# Reshaping a minibinder for a CENP-V/GFA domain

The binder covers a surface of strands and loops on a CENP-V/GFA domain-containing protein from Rhodobacterales, where methionines, phenylalanines and proline lie among charged side chains. The 80-residue minibinder meets it with two helices and their connecting loop.

Target sequence: MGIAKGLTRDRLPELVKDEIAPGADDLPTGRCMCGKVSFQIKRPVEMVFANHDAVSRRRSGGVALTLMVRAVNTVFCGWGHLVHYPVSGNENACFCRVCGTPMLTYYLAPAPMNGMAQLSAGALDSTEGLRLAADICADEKPDYYAFEGERRSISSEEVGSRFFAGN

Starting binder: SEEEEEEKRLLKELFNRIMERAKDEYSDEEWPLLFLKVAAMVAHGELLQIVNKEGAKLKGMSDEEFDKVYKEAIEVAKKS

Here is the predicted structure of the unmutated complex.
């Protein structure tokens, strides 16, 4: 199972040959530990989402802190170094084959997530201007950690039903 | 009950339709928060209240009815 068959032209990242320099074009950039995968988001971003579900915790090794973006608004160098692991029939989690850094999860179908990606906030070159905007799957958050502050939360049932249209 | 399950399914379909249209109208900076706000409106019964207020049919909603529901749902979400 690789990428791509469920992605259309209007839902694919732009792929480039050269490593994306940190801060290029004054847009958000990120990379894996070894630098073989790098990316840029073509839009300003502010919101970080905390994903507390068991799958997200297992995949990331902690709470998964992500940026939600449209895949077409991203640029990647080193895309071929990503391992694409099928978390489900509609979701692929990607990490660098060399250093193991989790880089993104992308969605194949159905609407409305088709064409969306969640990029690892931990891969970002700069954390300036970001805020923790919401807790996703808050009902699955274990007791051993907590984040300060108030923010929106949404349950695993609410998220699940939104992602599996027409069941 | 079976009526409650059908209602949940139809509200899920409506939610999906609203958010799919919103992808065309709202940026990557806006859309994810709108997603969470409209999801909360579904969970709290507010989306169904909007459907009823606009006189729309939850089952078999017309394109014109959808347009009215969409506009009100987004307006409410942006205020919250």
């Amino acid at each position: 199972m690789g990428i791509a068959k469920g992605l259309t032209r209007d839902r694919l990242p732009e792929l480039v040959k050269d490593e994306i320099a940190p801060g290029a074009d004054d847009l958000p950039t990120g990379r894996c530990m070894c630098g073989k995968v790098s990316f840029q988001i073509k839009r300003p971003v502010e919101m970080v989402f905390a994903n507390h579900d068991a799958v997200s915790r297992r995949r990331s090794g902690g709470v998964a802190l992500t940026l939600m973006v449209r895949a077409v608004n991203t640029v990647f160098c080193g895309w071929g170094h990503l391992v694409h692991y099928p978390v489900s029939g509609n979701e692929n989690a990607c990490f660098c084959r060399v250093c193991g850094t989790p880089m993104l999860t992308y969605y194949l179908a159905p609407a409305p997530m088709n064409g969306m990606a969640q990029l690892s906030a931990g891969a970002l070159d700069s954390t300036e201007g970001l805020r923790l905007a919401a807790d996703i799957c808050a009902d699955e958050k274990p007791d051993y950690y907590a984040f300060e502050g108030e923010r929106r939360s949404i349950s695993s049932e609410e998220v699940g039903s939104r992602f599996f249209a027409g069941n | 009950s079976e009526e409650e399950e059908e209602e949940k399914r139809l509200l899920k379909e409506l939610f999906n339709r609203i958010m799919e249209r919103a992808k065309d109208e709202y940026s990557d900076e806006e859309w994810p928060l709108l997603f969470l706000k409209v999801a909360a409106m579904v969970a709290h019964g507010e989306l169904l209240q909007i459907v009823n207020k606009e006189g729309a049919k939850l089952k078999g909603m017309s394109d014109e009815e959808f347009d009215k529901v969409y506009k009100e749902a987004i307006e409410v979400a942006k205020k919250s």

Every structure and binding outcome here is computationally predicted, not measured. Each round makes replacements in the current lead, the best design so far.

## Round 1: E29K/L36M

Problem: Does E29K/L36M push predicted affinity up or down?

Solution: Down. In the starting binder's second helix, Glu29 rests against target Pro44, and Leu36 against target Phe49 and Ile154. The variant cannot be placed reliably, so contacts cannot show which replacement hurts.

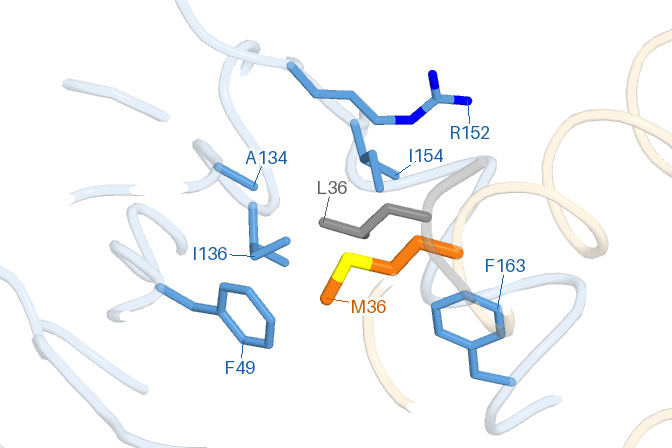
L36M near target Phe49 and Ile154, with the old side chain gray, the new one orange and target residues blue. These views use one predicted model apiece and draw its polar contacts as dashes; the discussion ignores those that don't recur across predictions.

## Round 2: F15Y

Problem: Does F15Y give the target a stronger predicted partner than the current lead?

Solution: No, a weaker one. Binder Phe15, in the first helix, lies against target Arg162. With tyrosine, no dependable binding arrangement emerges; perhaps this position tolerates a polar hydroxyl poorly.

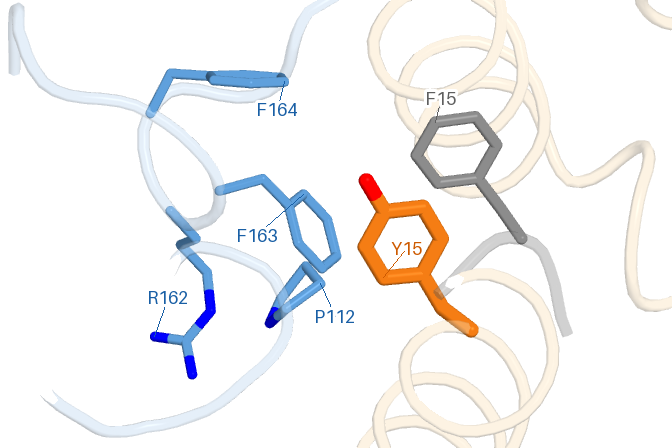
F15Y near target Pro112, Arg162 and Phe163.

## Round 3: K12M/F15I/Y26E

Problem: Is K12M/F15I/Y26E predicted to bind better, worse or the same?

Solution: Worse. Binder Lys12 and Phe15 originally touch target Ser161 and Arg162, while the binder's loop residue Tyr26 hydrogen-bonds through its backbone to target Arg70. The variant's placement is uncertain, leaving the cause unresolved.

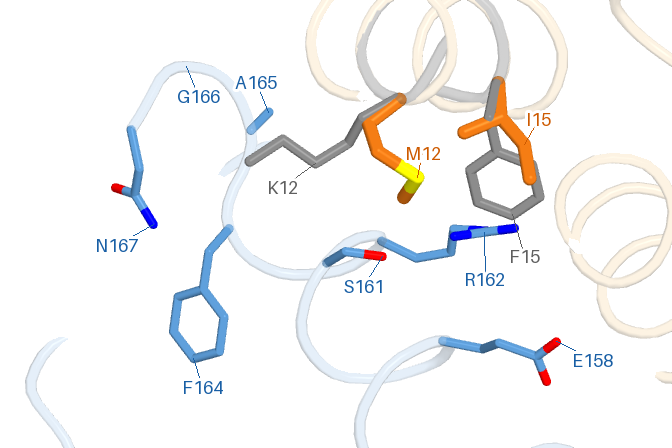
K12M/F15I laid onto the earlier pose, near target Ser161 and Arg162.

## Round 4: E29Q

Problem: Which way does E29Q move computed affinity?

Solution: Up, and E29Q is carried forward. Binder Gln29 keeps the contact with target Pro44, adds target Val45 and hydrogen-bonds to the backbone of target Glu46. A neutral side chain may sit more comfortably beside that acidic residue.

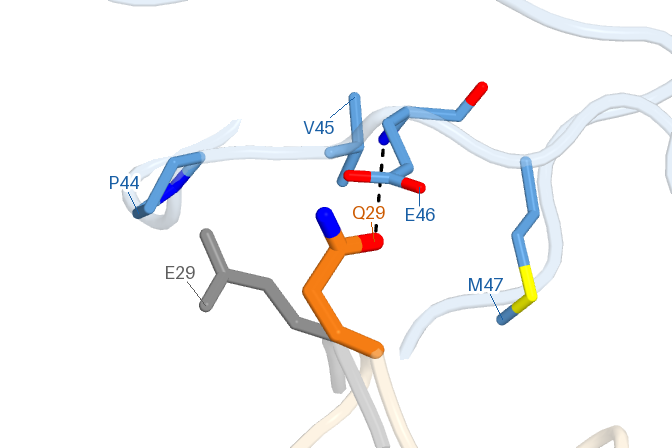
E29Q near target Pro44, Val45 and Glu46.

## Round 5: E20K/S27P/A43I

Problem: Is E20K/S27P/A43I expected to make a stronger partner?

Solution: No, a far weaker one. Binder position 20 loses target Ala111, loop position 27 loses its faint touch on target Arg70, and Ile43 only grazes target Glu158, where alanine packed. The binder shifts and gives up some packing on target Pro112, with no single replacement clearly responsible.

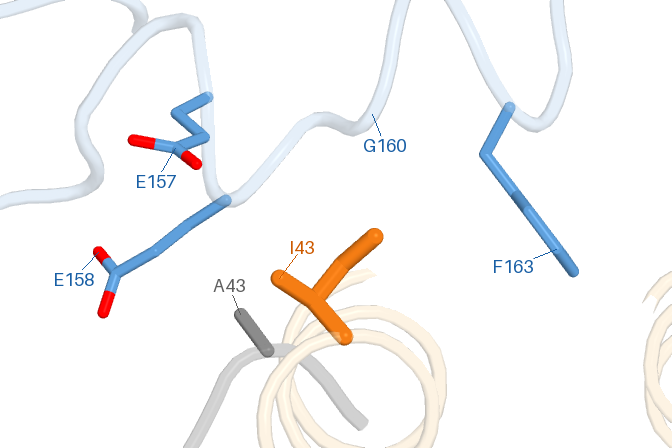
A43I near target Glu157, Glu158 and Phe163.

## Round 6: S27E/L33Y/H44R

Problem: Is modelled binding better, worse or unchanged with S27E/L33Y/H44R?

Solution: Worse. Binder Glu27 gains a salt bridge to target Arg43, and Tyr33 meets target Met47 as leucine did. However, binder position 44 loses its hydrogen bond to target Glu158, and binder Tyr26 its bond to target Arg70. These losses may outweigh the new charge pair.

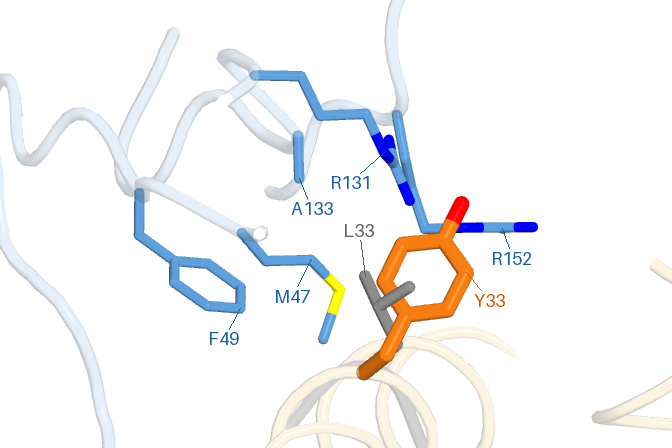
L33Y near target Met47 and Phe49.

## Round 7: P32A

Problem: Does P32A raise or lower predicted affinity?

Solution: It raises it greatly, and P32A joins the current lead. Like proline, binder Ala32 sits against target Phe49 and Met68, while binder Gln29 gains packing and a backbone hydrogen bond at target Met47. Alanine restores a backbone NH and trims bulk, which may help the second helix settle.

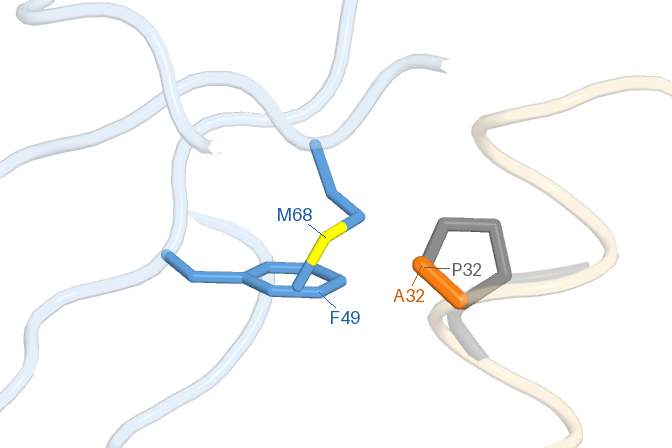
P32A near target Phe49 and Met68.

## Round 8: A32E

Problem: Does A32E offer the target a stronger modelled partner?

Solution: No, a weaker one. Binder Glu32 still touches target Phe49 and Met68, but binder Leu33 loses target Met47. A larger, charged side chain probably fits this greasy patch poorly.

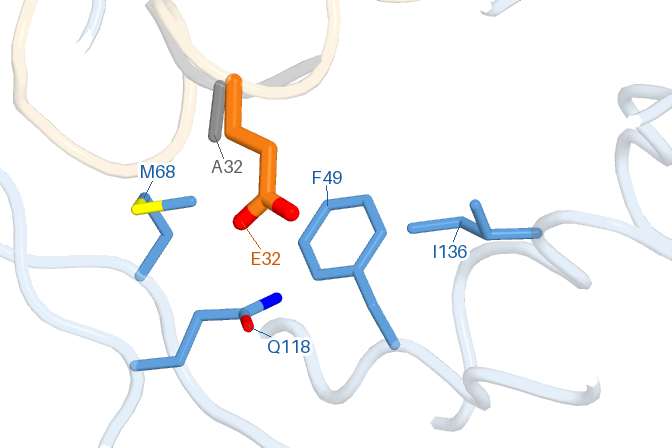
A32E near target Phe49, Met68 and Ile136.

## Round 9: Q29S

Problem: How does Q29S compare with the current lead in predicted binding?

Solution: About the same, so glutamine stays. Binder Ser29 still touches target Met47 but gives up target Val45 and the bonds to the target's Glu46 and Met47 backbones. Neutrality may matter more here than those bonds.

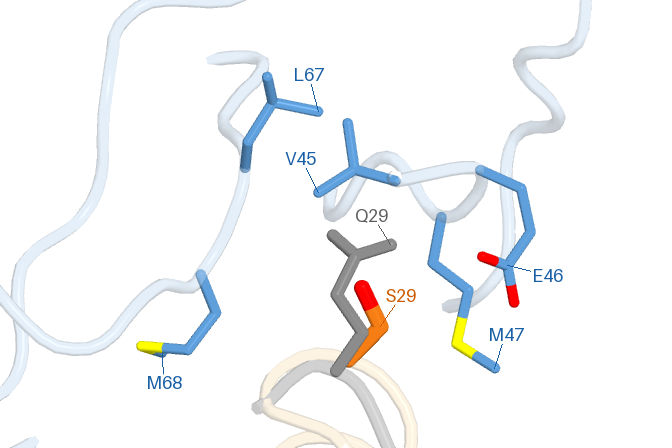
Q29S near target Val45, Glu46 and Met47.

## Round 10: E20S

Problem: Does E20S send expected affinity up or down?

Solution: Neither, it seems, and glutamate stays. Binder Glu20 leans on target Ala111, whereas serine only brushes it and target Pro112. Binder Lys23 regains target Met116. The packing at position 20 appears dispensable.

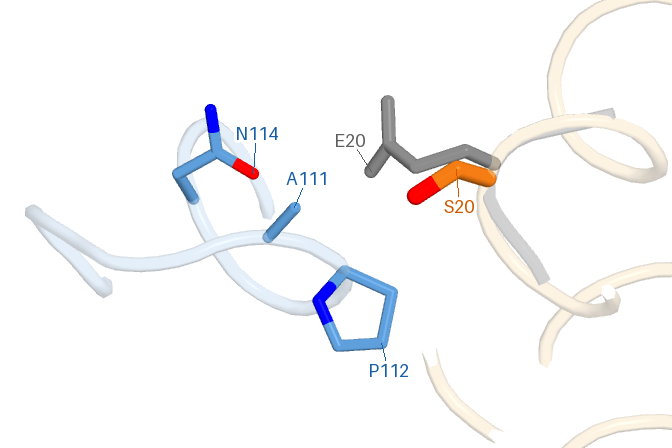
E20S near target Ala111 and Pro112.

## Round 11: E20R/F35Y

Problem: Is E20R/F35Y a stronger partner in the prediction?

Solution: No, a weaker one. Binder position 20 loses target Ala111. At binder position 35, tyrosine keeps target Pro112 and Met113 but trades target Phe163 for Arg162. The binder shifts, and its Met19 and Ala32 lose target Pro112 and Phe49, respectively. Either replacement could be disturbing this hydrophobic fit.

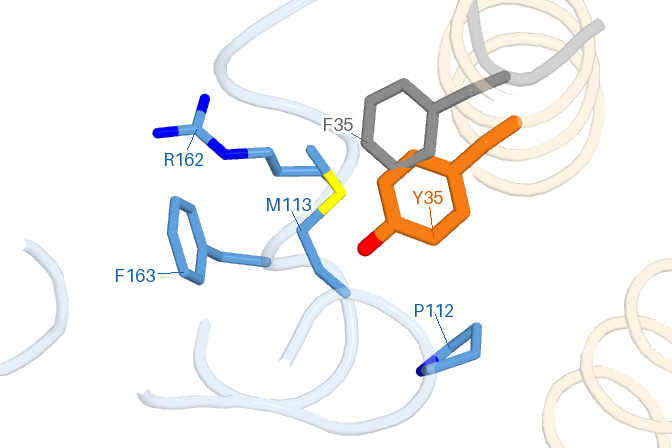
F35Y near target Pro112, Met113, Arg162 and Phe163.

## Round 12: K8R/F15M/N16D

Problem: Does K8R/F15M/N16D leave computed binding better, worse or the same?

Solution: About the same, so none is kept. Binder position 8 has no lasting contact either way, and Asp16 meets target Pro112 as asparagine did. Binder Met15 rests on target Arg162, whereas the current lead's Phe15 only skims target Pro112. Long, nonpolar methionine may be an adequate substitute.

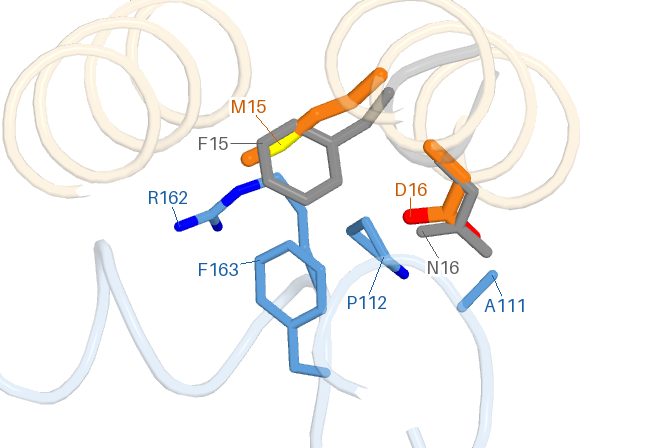
F15M/N16D near target Pro112 and Arg162.

## Round 13: A40Q/A43Y

Problem: Does predicted affinity rise or fall with A40Q/A43Y?

Solution: It rises, and both are kept. The two second-helix alanines reached only target Glu158. Binder Gln40 now hydrogen-bonds to the target's Arg152, Glu158 and Ser153 backbone, and lies against target Ile154. Binder Tyr43 covers target Glu157 and Glu158, hydrogen-bonding to the former. Longer, neutral polar groups seem to suit this charged edge, though their separate contributions are unknown.

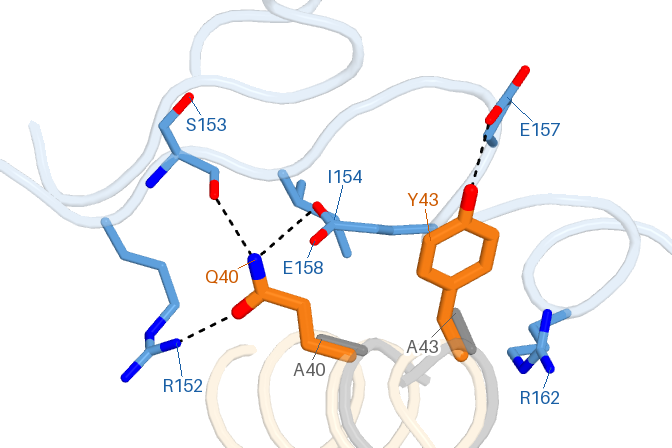
A40Q/A43Y near target Arg152, Glu157 and Glu158.

## Round 14: E20D/D28E/Q29S

Problem: Does the target get a stronger predicted partner from E20D/D28E/Q29S?

Solution: No, a much weaker one. Binder position 20 loses target Ala111, yet binder Glu28 keeps aspartate's bonds to target Arg70 and Asn73, and Ser29 still bonds to the target backbone. The binder shifts, pulling its Asn16 and Met19 off target Pro112. The longer acid at position 28 might contribute, but it is not tested alone.

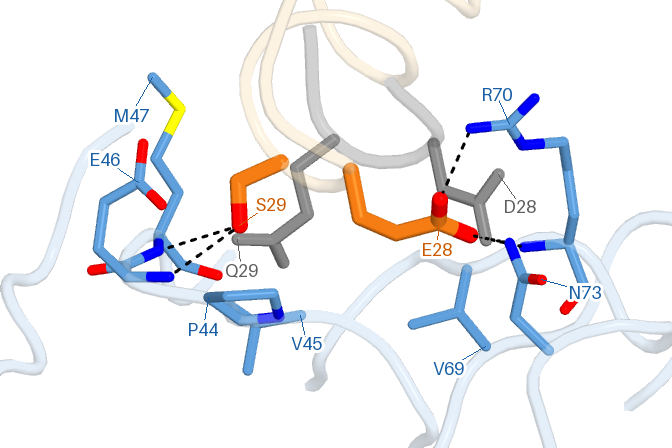
D28E/Q29S near target Met47, Arg70 and Asn73.

## Round 15: K12Q/K23H/S27D

Problem: Is K12Q/K23H/S27D expected to bind better, worse or the same?

Solution: Better, and all three are carried forward. Binder Asp27 forms salt bridges with target Arg43 and Arg70, where serine had no stable contact. Binder His23 keeps lysine's hydrogen bonds, adds another to target Arg70 and touches target Met116. Binder position 12 remains peripheral. Less positive charge near the arginines plausibly helps, but no replacement earns sole credit.

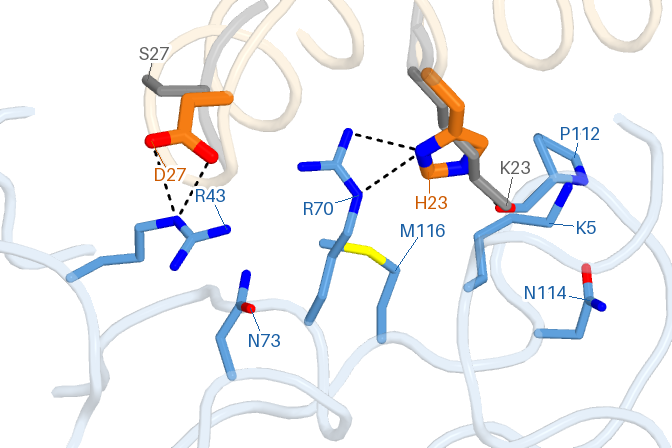
K23H/S27D near target Arg43, Arg70 and Met116.

## Round 16: F15V

Problem: Does F15V move modelled affinity up or down?

Solution: Down. Binder position 15 trades target Arg162 for Phe163, while binder Asn16 and His23 lose their contacts with target Pro112. Short, branched valine may support the first helix less well.

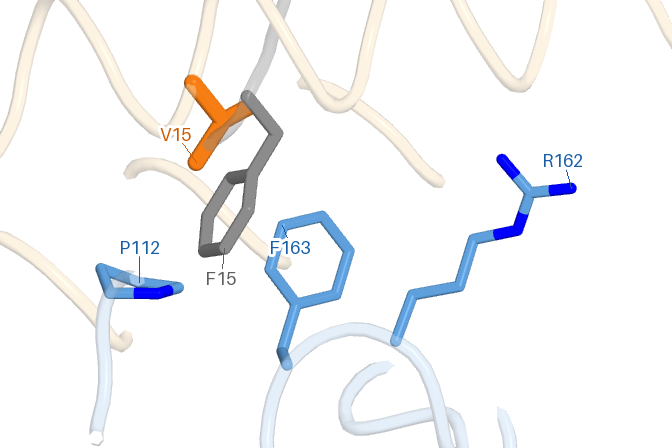
F15V near target Pro112, Arg162 and Phe163.

## What this target wants

The best design comes from round 15 and carries K12Q/K23H/S27D/E29Q/P32A/A40Q/A43Y. It is predicted to bind far better than the start, with a confidently modelled interface.

Final binder: SEEEEEEKRLLQELFNRIMERAHDEYDDQEWALLFLKVAQMVYHGELLQIVNKEGAKLKGMSDEEFDKVYKEAIEVAKKS

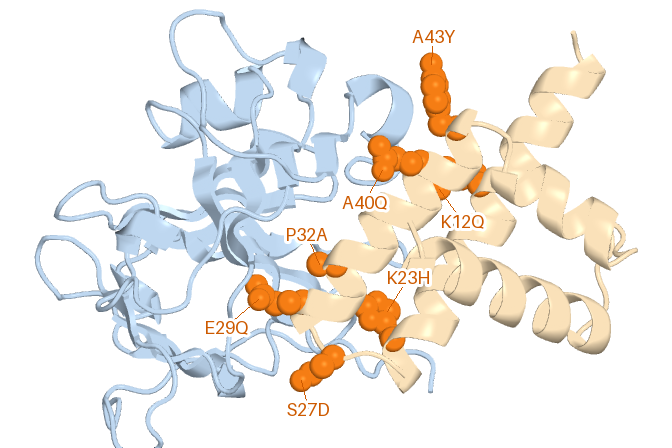
The final complex, with the target pale blue, the binder pale orange and changed side chains as orange spheres.

The predictions favor a nonpolar center on the binder's second helix: small Ala32 against target Phe49 and Met68, surrounded by binder Trp31, Leu33, Phe35 and Leu36. On the first helix, they favor a long nonpolar side chain at position 15, with Asn16 and Met19 seated on target Pro112.

Around that center, they favor matched polar chemistry. Binder Asp27, Asp28 and His23 surround target Arg70, a neutral residue at binder position 29 lies by target Met47, and binder Gln40 and Tyr43 hydrogen-bond to the target's charged edge.

The predictions argue against proline or glutamate at binder position 32, tyrosine or valine at 15, and combinations that shift the binder and loosen its first helix from target Pro112.